The target is the UPF0122 protein DBX57_03465 from Bacillota, represented by this sequence: MKHDALTMALLYDYYGELLTEKQRTCFDLYYNQDLSLSEIAEDLGVTRQGVHDTLARAEAQLRDFEEKTGCIAREEAVRAACGQIGAAAHALLAVPGAEEAARQILAAVDKIKE

The starting design is an 86-residue minibinder: SLAFSLRKKGIVIANLAKAAERRYRELMEEGDEESAERLASLIDEILAYESKALRAAAEGDEELAEEYLQKAMQLFREAFEVINSN

Here is the predicted structure of the unmutated complex.
Amino acid sequence: MKHDALTMALLYDYYGELLTEKQRTCFDLYYNQDLSLSEIAEDLGVTRQGVHDTLARAEAQLRDFEEKTGCIAREEAVRAACGQIGAAAHALLAVPGAEEAARQILAAVDKIKE
Amino acid sequence: SLAFSLRKKGIVIANLAKAAERRYRELMEEGDEESAERLASLIDEILAYESKALRAAAEGDEELAEEYLQKAMQLFREAFEVINSN
Repeated sequence: MKHDALTMALLYDYYGELLTEKQRTCFDLYYNQDLSLSEIAEDLGVTRQGVHDTLARAEAQLRDFEEKTGCIAREEAVRAACGQIGAAAHALLAVPGAEEAARQILAAVDKIKE
Repeated sequence: SLAFSLRKKGIVIANLAKAAERRYRELMEEGDEESAERLASLIDEILAYESKALRAAAEGDEELAEEYLQKAMQLFREAFEVINSN
């Protein structure tokens, strides 16, 4: 049941505080501390199935938050656009008469990436 | 840190508000004005708590800022349920 760790880390970074405390605890132990379901169950005094169900619900809720709000998708789209703009502006540094405009564009892109 | 949390939560709240605007229009078109008005009220309350959290943080009261953020996040869950309602 362990899903793509990078995807879960990004979702948790944006939406983790919207989960219940129980869900966050299970998520942290499983994904960040790399405990097995059985180890988490023993640690929390609950059943292994209970841990599994808590994690499954947490993961589903994290995906649903992103489906409806799109924070990660928007960040990725902005990053991609900045990369394209930056590459075009960088090429303009070699064009006589375009250097100052290119530098202004690159500075603006850097400001967005902050 | 509190500053980082506030910035990230501001992004999440702003995108929730965008989703809520679309859902509000859908609910009004469906004739469910009660749910639409509830959603608008929840968003207003979330934004008010976010403003209070930002002010408390600017005044150096990190405990109060975190308390207001927690209230905003509780209301966020309620707003999200209305957005997802059928």

The site on the target is mostly helical. One stretch carries acidic D13 and E17, aromatic Y14 and Y15, and hydrophobic L18, while another contributes D64, F65, K68, T69 and C71. The binder meets them with helices 1 and 3. All structures and binding outcomes here come from computation, and none has been measured.

The first variant puts S5R into binder helix 1, and it outperforms the starting design in silico. S5 has no stable contact with the target, whereas the long, positively charged R5 reaches target E17 and forms a salt bridge. Binder K9 also gains a hydrogen bond to the backbone of target Y14. This design becomes the current lead.

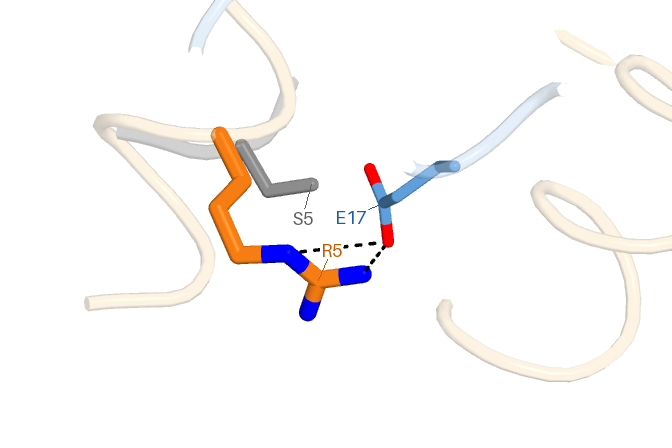
S5R in close-up, with the old side chain in gray, the new one in orange and target E17 in blue. Dashes in these pictures mark polar contacts in a single prediction; the discussion ignores those that don't recur across predictions.

R5A, at the same position, underperforms the current lead in silico. Alanine has neither the reach nor the charge to pair with target E17, and no reliable bound arrangement is predicted. The missing salt bridge is the likely cause.

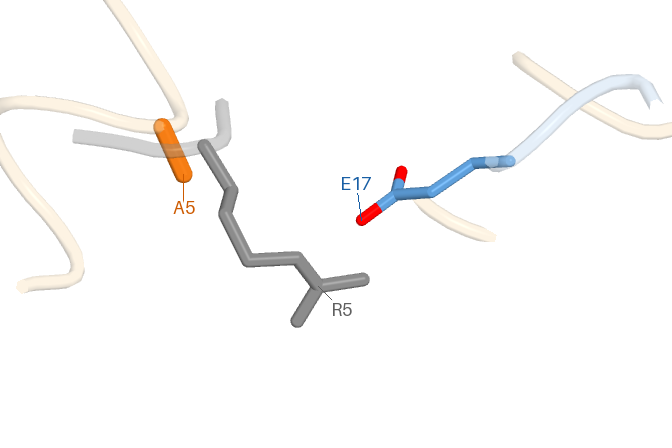
R5A, shown with target E17.

With R5Q, the binder again underperforms in silico. Glutamine is fairly long and can donate hydrogen bonds, yet this variant cannot be placed on the target with confidence either. Serine, alanine and glutamine are all neutral, which suggests that arginine's advantage lies in bringing a positive charge to target E17. R5 stays.

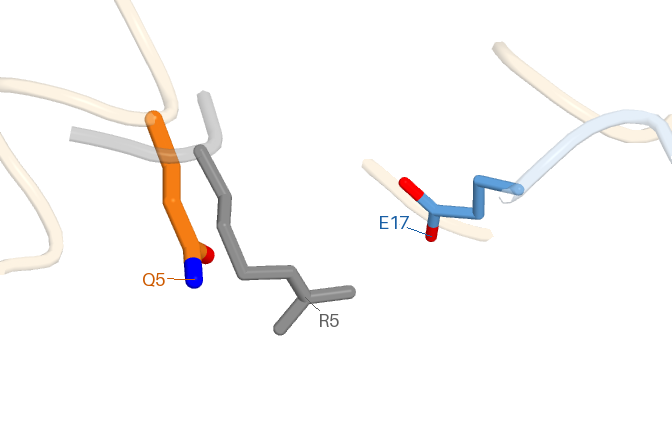
R5Q next to target E17.

Further along helix 1, V12D underperforms the current lead in silico by a wide margin. V12 nestles against target Y14, Y15 and C71, a largely nonpolar patch. The complex with aspartate is too uncertain to read contacts from, but burying a carboxylate here would probably strip away its water with little compensation. Valine is retained.

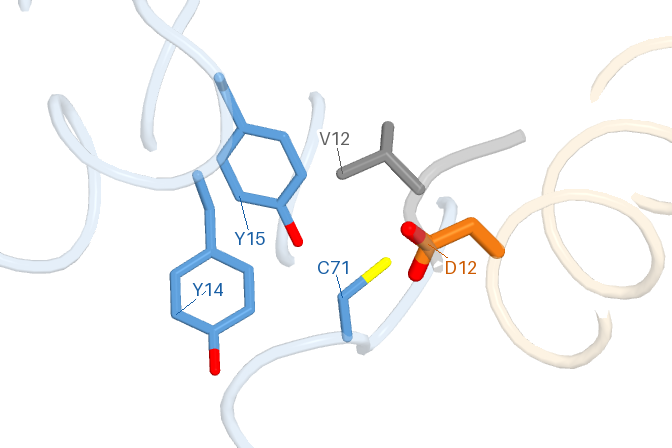
V12D among target Y14, Y15 and C71.

Over on helix 3, M73I outperforms the current lead in silico. M73 rests against target L18, while the shorter, branched I73 lies against E17. Binder R77 gains a hydrogen bond to the backbone of target L19 but stops packing against L18, and binder K9 loses its bond to the backbone of target Y14. These trades give no clear explanation, though a compact side chain may simply fit better. The mutation is carried forward.

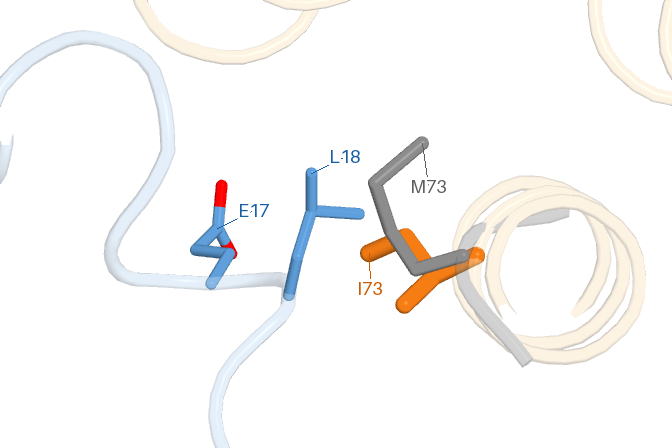
M73I, with target E17 and L18 alongside.

F80L, also in helix 3, heavily underperforms in silico. The F80 ring sits against target D64, F65 and K68, and with leucine the prediction no longer settles on a convincing complex. Leucine is still hydrophobic, so the position seems to need the size or flat face of the ring as well. The current lead keeps F80.

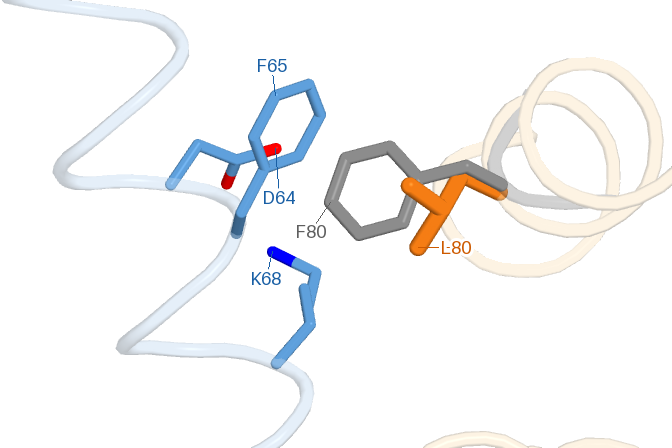
F80L and target residues D64, F65 and K68.

Near the start of helix 1, F4Y outperforms the current lead in silico. F4 only grazes target D13. Tyrosine keeps the ring and adds a hydroxyl, a natural partner for a carboxylate, and Y4 both hydrogen-bonds to D13 and packs against it. That firmer contact plausibly accounts for the gain, and Y4 joins the current lead.

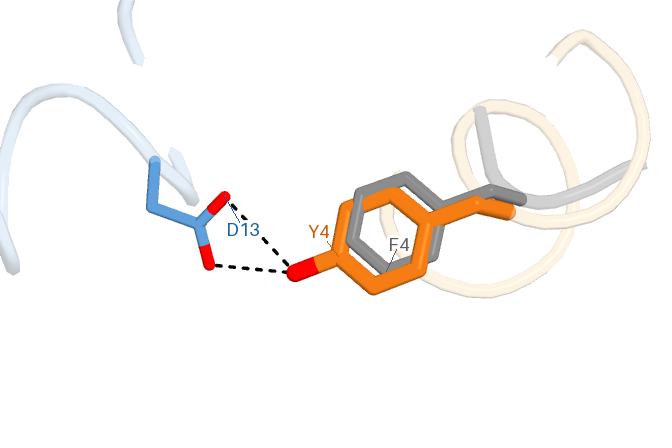
F4Y beside target D13.

The helix 3 mutation F76M outperforms in silico too. F76 touches target L18 and F65, while M76 keeps only L18. Around it, binder R77 and F80 both pick up packing against target L18, and F80 adds T69 while leaving D64. Binder L16 loses contact with target T69, and R77 loses its bond to the target's L19 backbone. Flexible methionine may give its neighbors room to settle around L18. The mutation is kept.

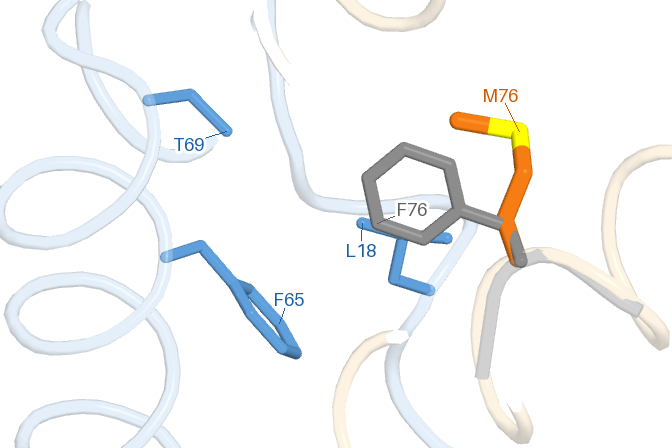
F76M, drawn with target L18, F65 and T69.

Next comes F80G, which underperforms the current lead severely in silico. By now F80 lies against target L18, F65 and T69. Glycine removes the whole side chain, and no dependable binding mode emerges. It may also loosen helix 3, but since helix-friendly leucine fares badly too, loss of the ring is the simpler reading. F80 remains.

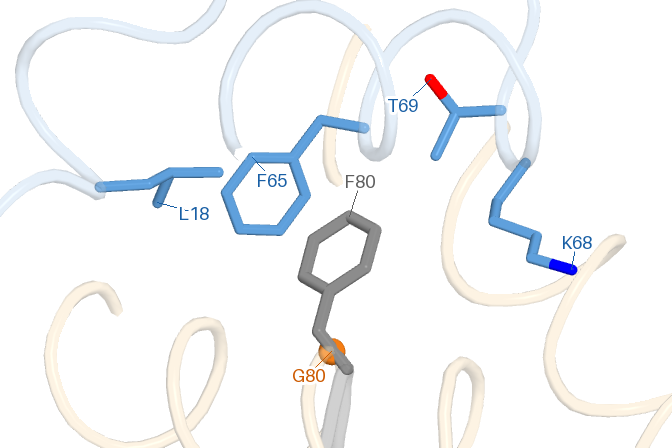
F80G amid target L18, F65, K68 and T69.

Back on helix 1, K9M performs about level with the current lead in silico. K9 packs against target E17 and forms a salt bridge with it, and methionine preserves just the packing. Meanwhile binder I73 gains contact with target L18, and binder R77 bonds to the backbone of target L19. The bridge may be dispensable because binder R5 also pairs with E17, or the new contacts may offset its loss. K9 is left in place.

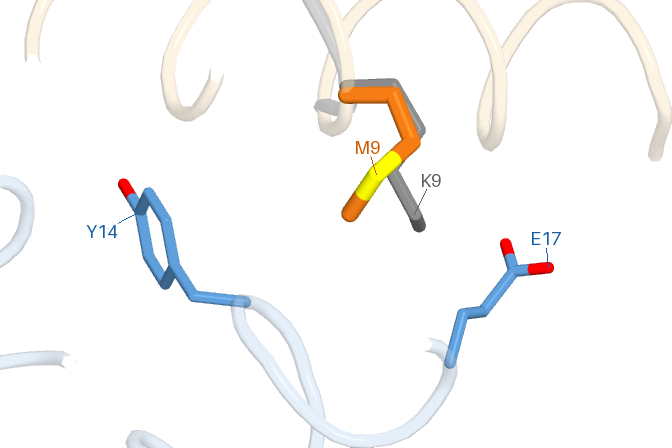
K9M near target Y14 and E17.

A variant carrying I73W underperforms sharply in silico. Tryptophan touches both E17 and L18 on the target, where isoleucine touches only E17. However, binder K9 stops packing against E17, binder M76 comes off L18, and binder R22 loses a hydrogen bond to the backbone of target K68. The bulky ring probably crowds the interface, disturbing contacts on both helices. I73 stays.

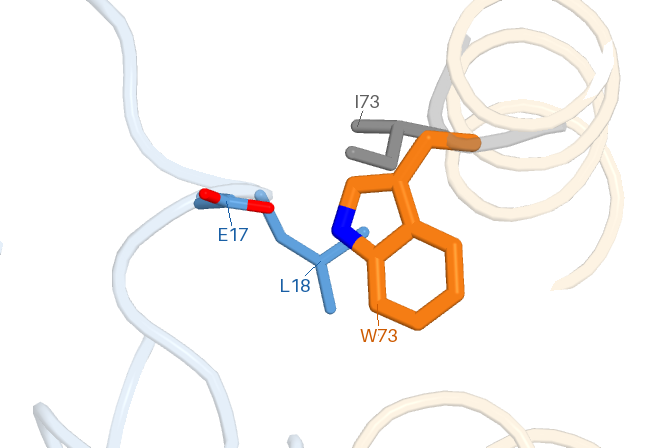
I73W against target E17 and L18.

At the end of helix 3, N84L roughly matches the current lead in silico. N84 hydrogen-bonds to target D64 and K68. Leucine instead packs against those two and F65, and binder I11 gains a contact with target Y14. Nonpolar packing appears to make up for the lost hydrogen bonds without adding more, and N84 is retained.

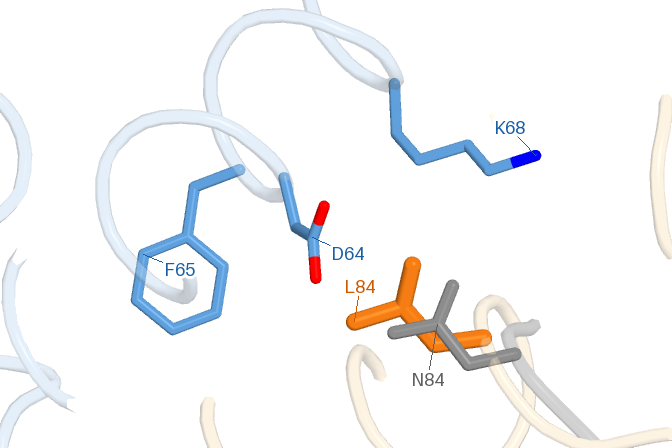
N84L together with target D64, F65 and K68.

Q70M makes no appreciable difference in silico. Glutamine and methionine alike just brush target E17 from this part of helix 3, so the position probably lies too near the rim for the swap to matter. The mutation is not adopted.

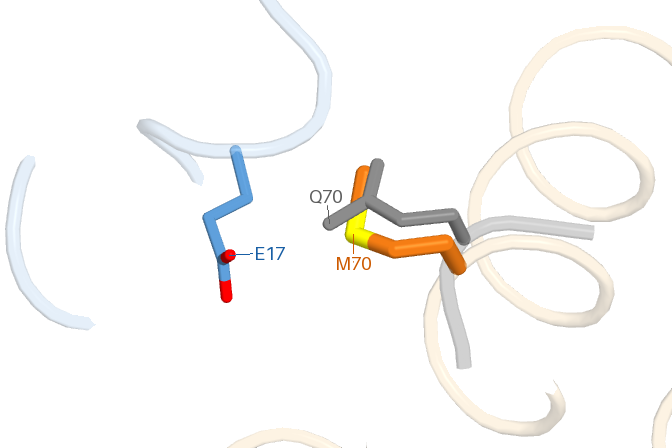
Q70M in relation to target E17.

The helix 1 mutation I11L also comes out even with the current lead in silico. I11 sits against target C71, whereas leucine only skims C71 and Y14. The looser contact has no evident cost, suggesting that the exact shape of this hydrophobic side chain matters little. The current lead keeps I11.

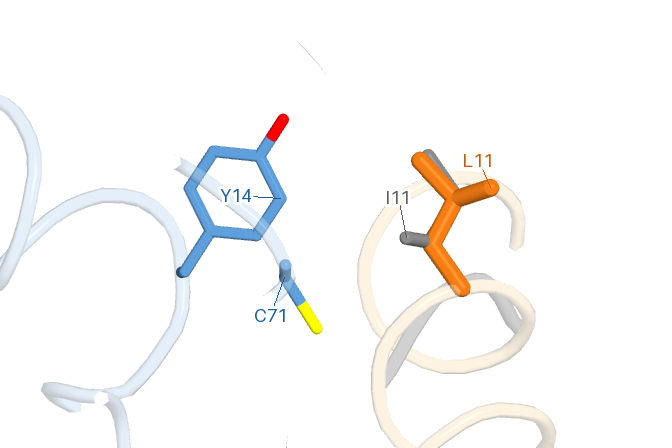
I11L, shown with target Y14 and C71.

In helix 3, I73R underperforms the current lead in silico. Arginine keeps isoleucine's packing against target E17, adds a salt bridge to it and reaches L18. Binder R77 also gains a bond to the target's L19 backbone, and binder F80 touches target K68. Yet, as with tryptophan, the packing of binder K9 on target E17 and the bond from binder R22 to target K68 disappear. A long side chain here may shift helix 1 at a cost the new bridge cannot repay. Isoleucine is kept.

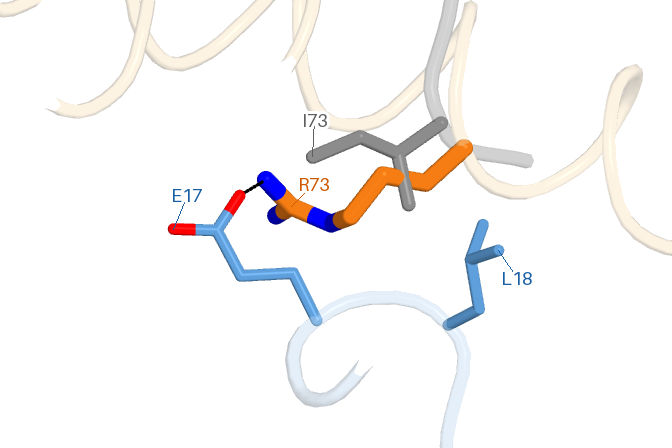
I73R beside target E17 and L18.

R22E, a charge reversal on helix 1, is on a par with the current lead in silico. R22 donates a hydrogen bond to the backbone of target K68, while glutamate makes no lasting contact. That bond seems to contribute little, so its loss alone is unlikely to explain the results for I73W and I73R. R22 stays.

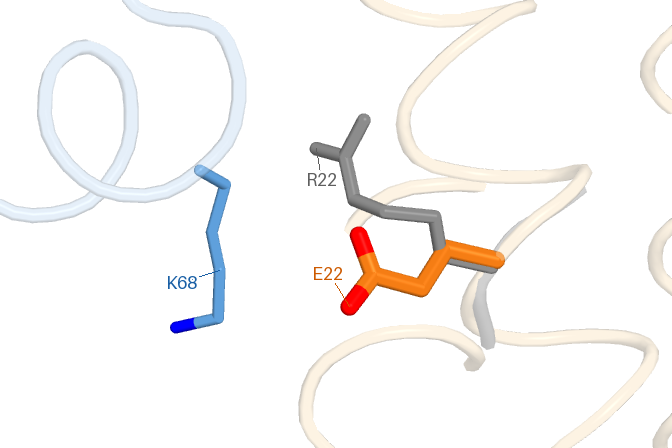
R22E with target K68.

The best design overall combines S5R, M73I, F4Y and F76M. It far outperforms the starting design in silico, and its interface is predicted with confidence. Its sequence is: SLAYRLRKKGIVIANLAKAAERRYRELMEEGDEESAERLASLIDEILAYESKALRAAAEGDEELAEEYLQKAIQLMREAFEVINSN

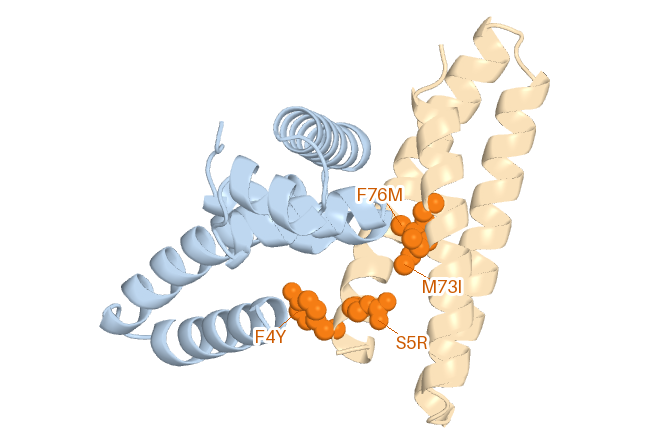
The whole final complex, with the target in pale blue, the binder in pale orange and the side chains that differ from the start as orange spheres.

On binder helix 1, the predictions favor polar partners for the target's acidic residues: a tyrosine at position 4 to hydrogen-bond with D13, and an arginine at position 5 to pair with E17. Beside them, they favor a small nonpolar valine at position 12, against target Y14, Y15 and C71. On helix 3, they favor compact isoleucine at 73, flexible methionine at 76 against target L18, and a phenylalanine ring at 80 against target L18, F65 and T69.

The modelled interface also includes binder K8 bridging to target D13, binder N15 against target T69 and C71, and binder R77 bonding to the backbone of target E17 and L18, though no variant tests these. Binder positions 9, 11, 22, 70 and 84 each tolerate the one substitution tried. The predictions argue most strongly against an acid at 12, bulky tryptophan at 73 and removing the ring at 80. They also disfavor a neutral side chain at 5 and an arginine at 73, where fit appears to count for more than an extra salt bridge.